Biochemist: The target is an archaeal DUF504 domain-containing protein: MAELKGKSVRSVINRVLWDHSMSPEDFKAVYADRFEGSCKEFSLADVERIEGSFIILKSGTLIPLHRIRKIYDAKTGETMISR

The starting nanobody, numbered sequentially along its chain, is: QVQLVESGGGLVQAGDSLRLSCAASGRTSSLQVVAWFRQAPGKEREFVAAILLSEGLTYYADSVRGRFTISKDNAKNTVNLRMNSLKSEDTAIYYCAASSLIILKGLLRPKLFQYWGQGTQVTVSS

Predicted starting complex, target first:
């Protein structure tokens, strides 16, 4: 179990995308869907980049960072950040 | 607006080491990733190494892994590339590039970089 001190959603995503010990395909993010009142999920392997306050997926989908509710390791079940 | 200036290129023999520096000036606070690319005559510009500035995490092309080291010097506002065990295949113009985007490590392509230096020549004789 890895704990990230001083966590923010941005810093958790940065580490998953770049840390050699982490595989983005093992991690999922849950975000609030603005128009449906429900949550949706994506794999961090689907992220192409972060631009300003937006996550940009390989599909072209834009997800505002402030809508992320949870990031977790789907392999272990460990929650990296929740809010 | 960011300006990048590379230095440290030159002519060396195979097996030698060389250190490149990339000095950044201007509005550098928005930068997230600095990378080195290289281009040999008649070839496409290719990725060499990159560093995520906020975390200090690094990523390397397979062809240089274990021989090259990218690092940052926050006091001098520079990003350096130490190149050990140089081969003739490393001969190229080396470019420093910077991006305000956080890019997935396997997708570090030239199109995603907004700022570029003019390049420094590295020539490795056999």
């Amino acid at each position: 179990m890895a704990e990230l001190k001083g966590k923010s959603v941005r810093s958790v995503i940065n580490r998953v995308l770049w840390d050699h010990s982490m595989s983005p395909e093992d991690f999922k993010a849950v975000y609030a869907d603005r128009f449906e009142g429900s949550c949706k999920e994506f794999s961090l392997a689907d992220v192409e980049r972060i631009e300003g306050s937006f996550i940009i997926l390989k599909s072209g989908t834009l997800i505002p960072l402030h809508r992320i509710r949870k990031i977790y390791d789907a392999k272990t079940g460990e929650t990296m950040i929740s809010r | 607006q960011v300006q990048l200036v590379e230095s440290g290129g030159g002519l060396v023999q195979a097996g030698d080491s060389l250190r490149l520096s990339c000095a950044a000036s201007g509005r550098t606070s928005s930068l997230q990733v600095v990378a080195w690319f290289r281009q040999a005559p008649g070839k496409e510009r290719e990725f060499v190494a990159a560093i995520l500035l906020s975390e200090g995490l690094t990523y390397y092309a397979d062809s240089v892994r274990g021989r090259f080291t990218i690092s940052k010097d926050n006091a001098k506002n520079t990003v350096n590339l130490r190149m050990n065990s140089l081969k003739s295949e490393d001969t190229a113009i080396y470019y420093c590039a910077a991006s305000s985007l956080i890019i997935l490590k396997g997708l570090l392509r030239p199109k995603l970089f907004q700022y570029w230096g003019q390049g420094t020549q590295v020539t490795v004789s056999s």

Structural biologist: However plausible they seem, all the structures and binding effects here are computed, not measured.

Biochemist: Is E55Y, in the nanobody's CDR2, harmful or helpful?

Structural biologist: Harmful, the predictions say. E55 rests against the target's N14 and forms a salt bridge with its R15. Tyrosine cannot supply that negative charge, which may explain the setback, but the variant's pose is too uncertain to tell.

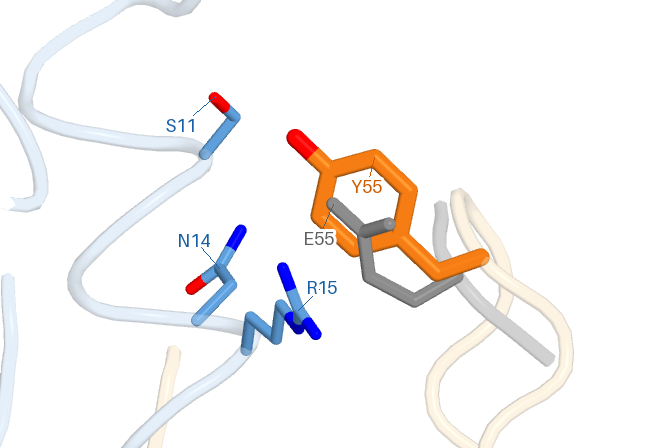
E55Y near target S11, N14 and R15, with the old side chain grey, the new one orange and target residues blue. Here and below, any dashes link polar atoms that lie close in one sampled model; the text follows the consensus of the predictions, so the two can differ.

Biochemist: Is L101A, in CDR3, favourable or unfavourable for binding?

Structural biologist: Strongly favourable, as modelled, so it enters the parent sequence. Leucine and alanine both lie against the target's R49 and E51. I infer that a methyl group fits beside these charged strand residues more easily than a bulky, greasy side chain.

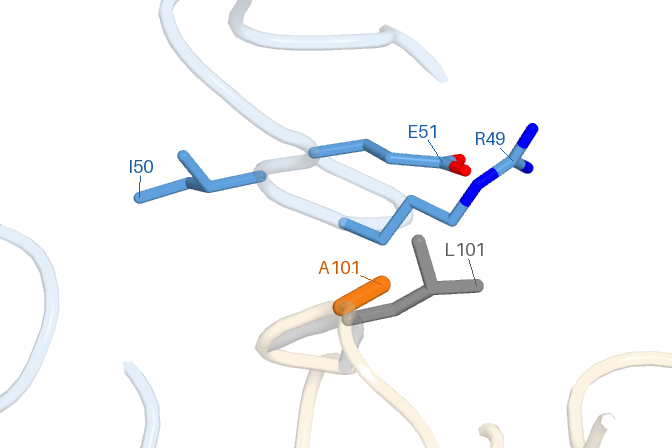
L101A beside target R49, I50 and E51.

Biochemist: For L104G, also in CDR3, which way does binding move?

Structural biologist: Downward: predicted binding deteriorates. The backbone hydrogen bond to target E48 survives, but glycine has no side chain to replace leucine's packing on target L17. The binder's L108 also leaves target W18, and new contacts from E55 and K105 apparently don't compensate.

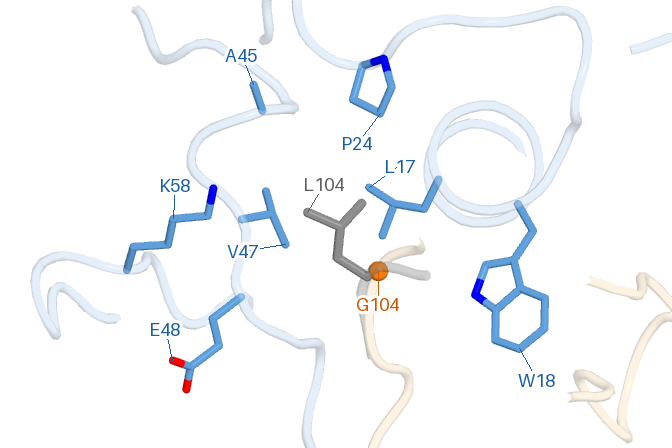
L104G with target residues including L17, W18 and E48.

Biochemist: Is L104M a gain-of-affinity mutation?

Structural biologist: Yes, predicted affinity improves, and M104 is carried forward. Methionine keeps the L17 contact and the E48 backbone bond while also reaching the target's P24, A45 and V47. Its longer, flexible chain seems to fill this hydrophobic patch better than leucine does.

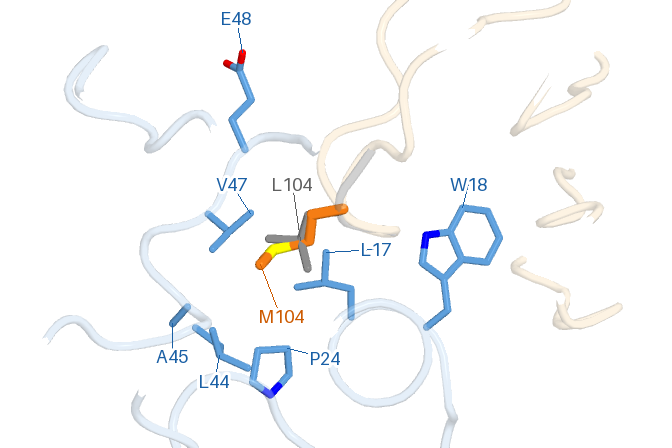
L104M among target residues including L17, P24, A45 and V47.

Biochemist: Does S54Y, in CDR2, hurt or help?

Structural biologist: It hurts badly in the prediction. S54 only grazes target N14. There may be no room for an aromatic ring, though without a reliable pose for the variant that remains a guess.

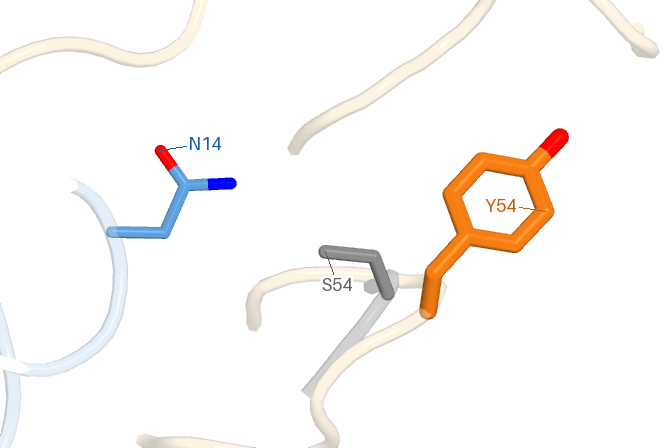
S54Y near target N14.

Biochemist: Tell me whether L107P, in CDR3, is favourable or unfavourable.

Structural biologist: Very unfavourable, as computed. L107 leans on the target's E48 and K58, whereas proline makes no lasting contact. The binder also loses M104's backbone bond to E48, A101's contact with R49 and L57's with D19. Proline's constrained backbone probably distorts the loop.

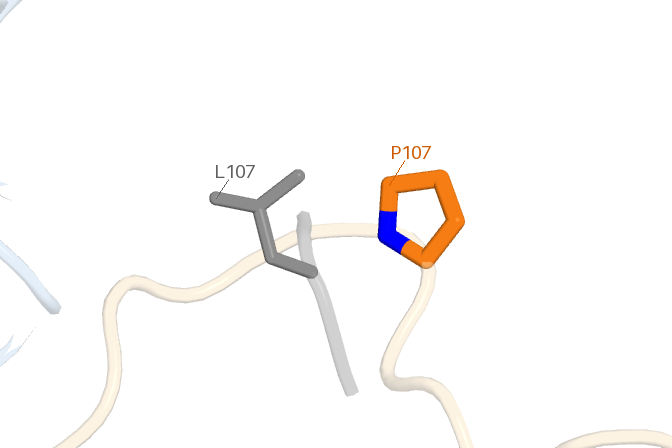
L107P, with the old binder laid onto the new pose and no target residue close enough to draw.

Biochemist: In which direction does Y59S, in CDR2, shift binding?

Structural biologist: Downward, by prediction. Y59 packs against the target's W18, which serine hardly reaches, so the broad aromatic surface probably matters. The binder's K105 also switches its hydrogen bond from the backbone of target D19 to that of W18, and L107 loses target K58.

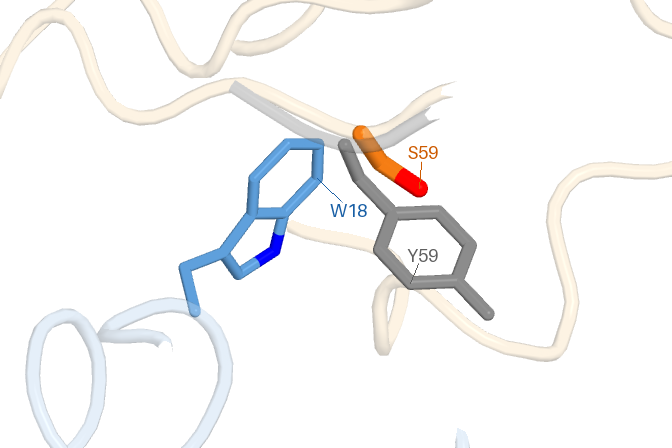
Y59S beside target W18.

Biochemist: Does A101L, restoring leucine now that M104 is present, gain affinity?

Structural biologist: No, it sharply reduces predicted affinity. Leucine still meets target R49 and E51, but the binder's L57 and L107 lose their contacts with D19 and K58. Extra bulk here may shift how the whole nanobody sits.

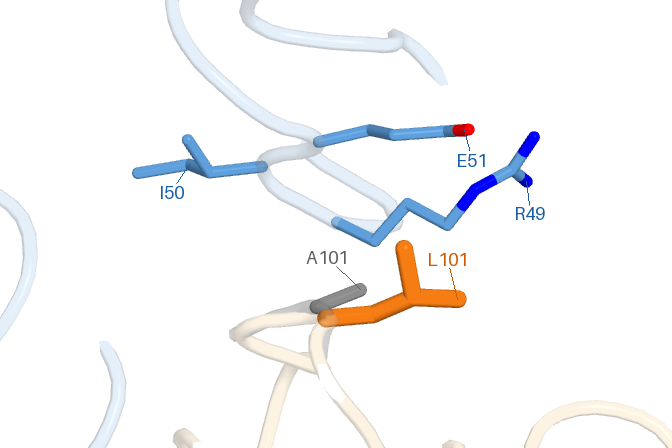
A101L beside target R49, I50 and E51.

Biochemist: Is S54R harmful or helpful?

Structural biologist: Very harmful, going by the predictions. Serine's faint touch on target N14 gives way to an arginine with no stable partner. The binder's E55 gains a hydrogen bond to N14 but loses its R15 salt bridge, while L52 comes off N14 and L57 off D19. Together with tyrosine, this suggests that large side chains suit position 54 poorly.

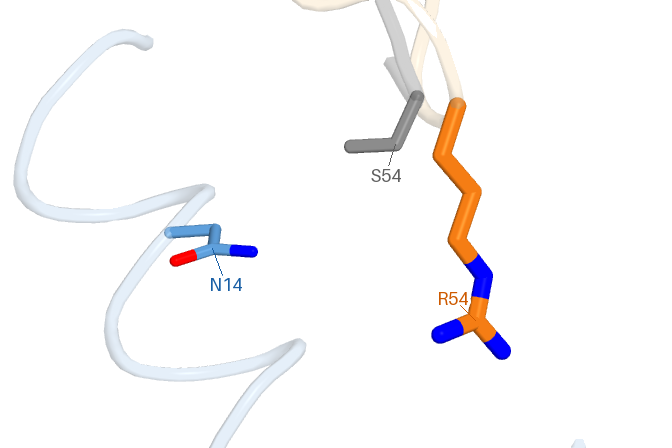
S54R near target N14.

Biochemist: Is the CDR3 mutation R109E favourable or unfavourable?

Structural biologist: Unfavourable, as modelled. R109 forms a salt bridge with target E48, and glutamate finds nothing to hold. Reversing the charge presumably removes an attraction and may add repulsion.

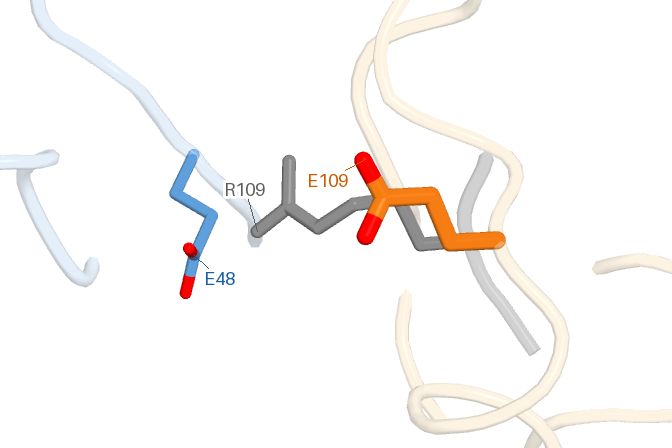
R109E near target E48.

Biochemist: For I102L, in CDR3, indicate the direction of any change.

Structural biologist: Downward: computed binding weakens. Both residues touch target N14 and form a backbone hydrogen bond with I50, but leucine packs against L17 instead of I50. The binder's Y59 also loses W18. Isoleucine branches at its beta carbon, which favours an extended backbone and may suit pairing with the target's strand.

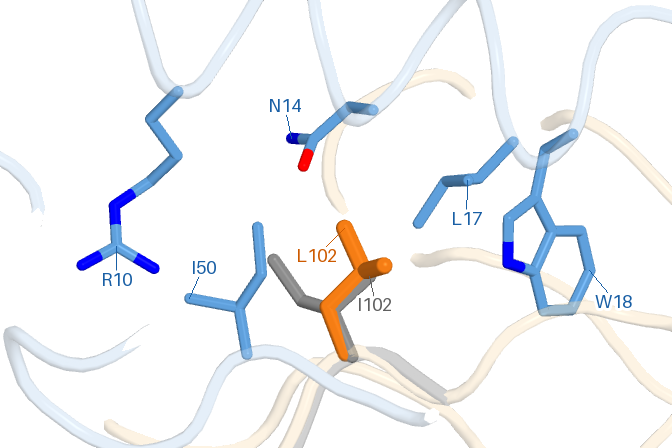
I102L with target residues including N14, L17 and I50.

Biochemist: Is A101S a gain-of-affinity mutation?

Structural biologist: No, predicted affinity falls steeply. Serine retains alanine's contacts with target R49 and E51, yet the binder's E55 loses its R15 salt bridge and I102 loses N14. With leucine also faring poorly, the site seems to want something both small and nonpolar, although the local contacts don't explain so large a drop.

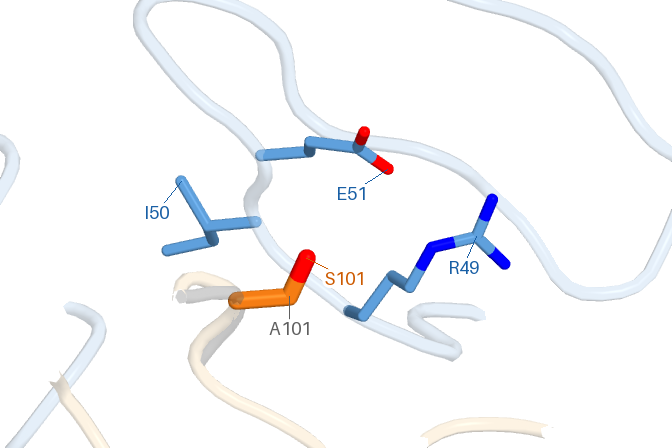
A101S beside target R49, I50 and E51.

Biochemist: Is the next step, I102V, harmful or helpful?

Structural biologist: Very helpful, the predictions indicate, and it joins the parent sequence. Valine keeps the contact with target N14 and the backbone bond to I50, while giving up packing on I50. No new contact accounts for the gain. Perhaps it relieves crowding while preserving the beta branching that leucine lacks.

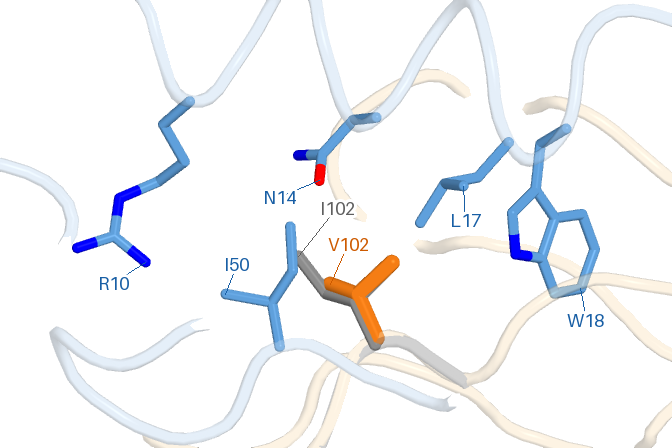
I102V with target residues including N14, L17 and I50.

Biochemist: State whether L57F, in CDR2, is favourable or unfavourable.

Structural biologist: Neither; it looks neutral in the prediction, so leucine stays. Both side chains cover the target's R15, W18 and D19, and the binder's E55 trades its R15 salt bridge for a hydrogen bond to N14. The ring seems tolerated without adding anything.

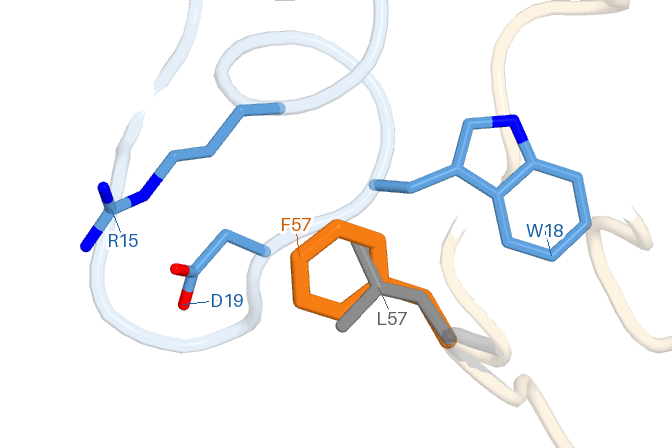
L57F against target R15, W18 and D19.

Biochemist: Which way does binding go with L52Y, also in CDR2?

Structural biologist: Downward, as computed. Tyrosine keeps leucine's packing on target N14 and W18 and adds a hydrogen bond to N14. However, the binder's A50 loses W18, E55 loses N14 and L57 loses R15. The ring probably displaces its neighbours, outweighing that bond and new contacts from I103 and K105.

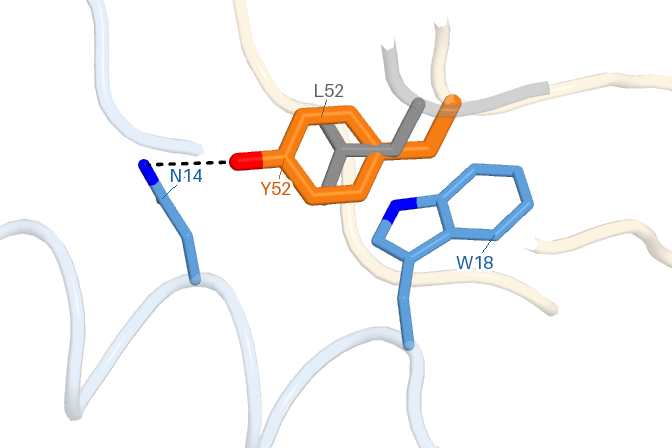
L52Y against target N14 and W18.

Biochemist: Does I103E, in CDR3, raise affinity?

Structural biologist: No, modelled affinity drops a long way. The backbone hydrogen bond to target W18 persists and glutamate gains contact with R49, but its charge lands close to target E48. Repulsion may be why the binder's M104 loses its backbone bond to E48. A101 and E55 also slip off R49 and N14, respectively.

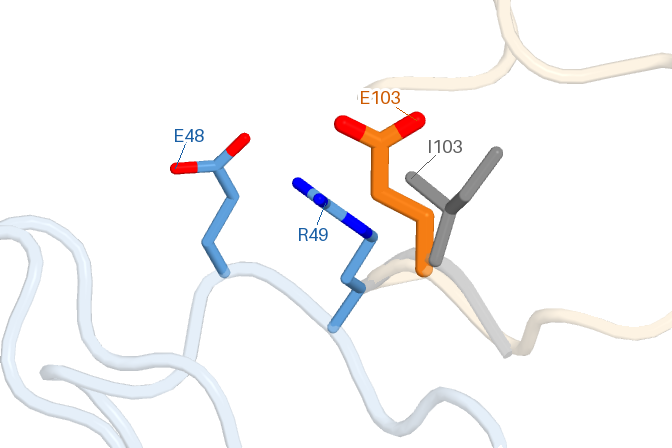
I103E near target E48 and R49.

Biochemist: Is L108V, in CDR3, harmful or helpful?

Structural biologist: Harmful, according to the predictions. L108 rests on target W18, and valine appears too short to do more than brush it. The binder's Y59 also loses W18, and L57 loses R15, suggesting that these side chains support one another.

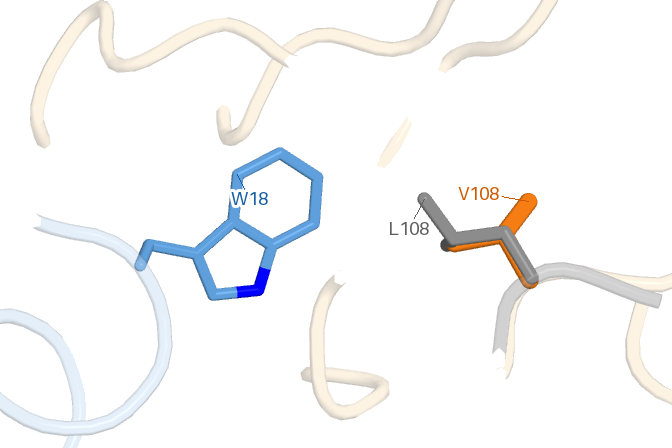
L108V beside target W18.

Biochemist: Which design comes out best overall?

Structural biologist: The one carrying L101A+I102V+M104 in place of the starting leucine, isoleucine and leucine. It is predicted to bind far better than the starting nanobody, with a confidently modelled interface.

Its sequence is: QVQLVESGGGLVQAGDSLRLSCAASGRTSSLQVVAWFRQAPGKEREFVAAILLSEGLTYYADSVRGRFTISKDNAKNTVNLRMNSLKSEDTAIYYCAASSAVIMKGLLRPKLFQYWGQGTQVTVSS

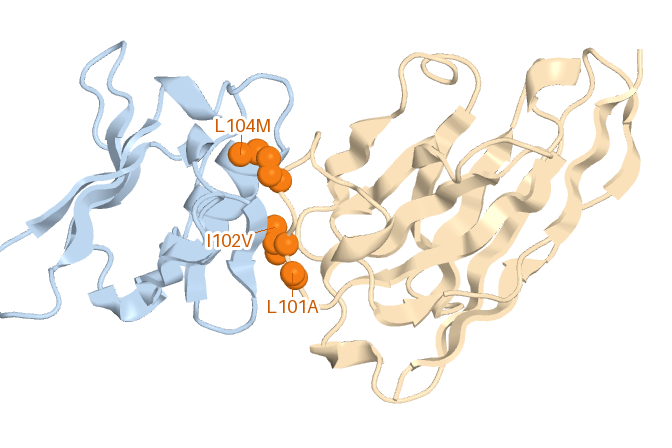
The final complex, with the target pale blue, the binder pale orange and the changed side chains as orange spheres.

Biochemist: What does this target want from a binder?

Structural biologist: The predictions favour surrounding the target's helical W18 with the binder's V33, A50, L52, L57, Y59, K105 and L108, mostly hydrophobic side chains. Shortening 59 or 108 costs predicted binding, as does tyrosine at 52, while 57 accepts leucine or phenylalanine.

In CDR3, they favour backbone hydrogen bonds from 102, 103 and 104 to the target's I50, W18 and E48, respectively. The preferred side chains are a small nonpolar alanine at 101, a compact beta-branched valine at 102, and a long methionine at 104 reaching the patch around target L17, P24 and A45.

They also favour keeping E55 opposite target R15, and arginine over glutamate at 109, although its salt bridge is not evident in the final model. They argue against negative charge near target E48, bulk at binder position 54 and proline at 107.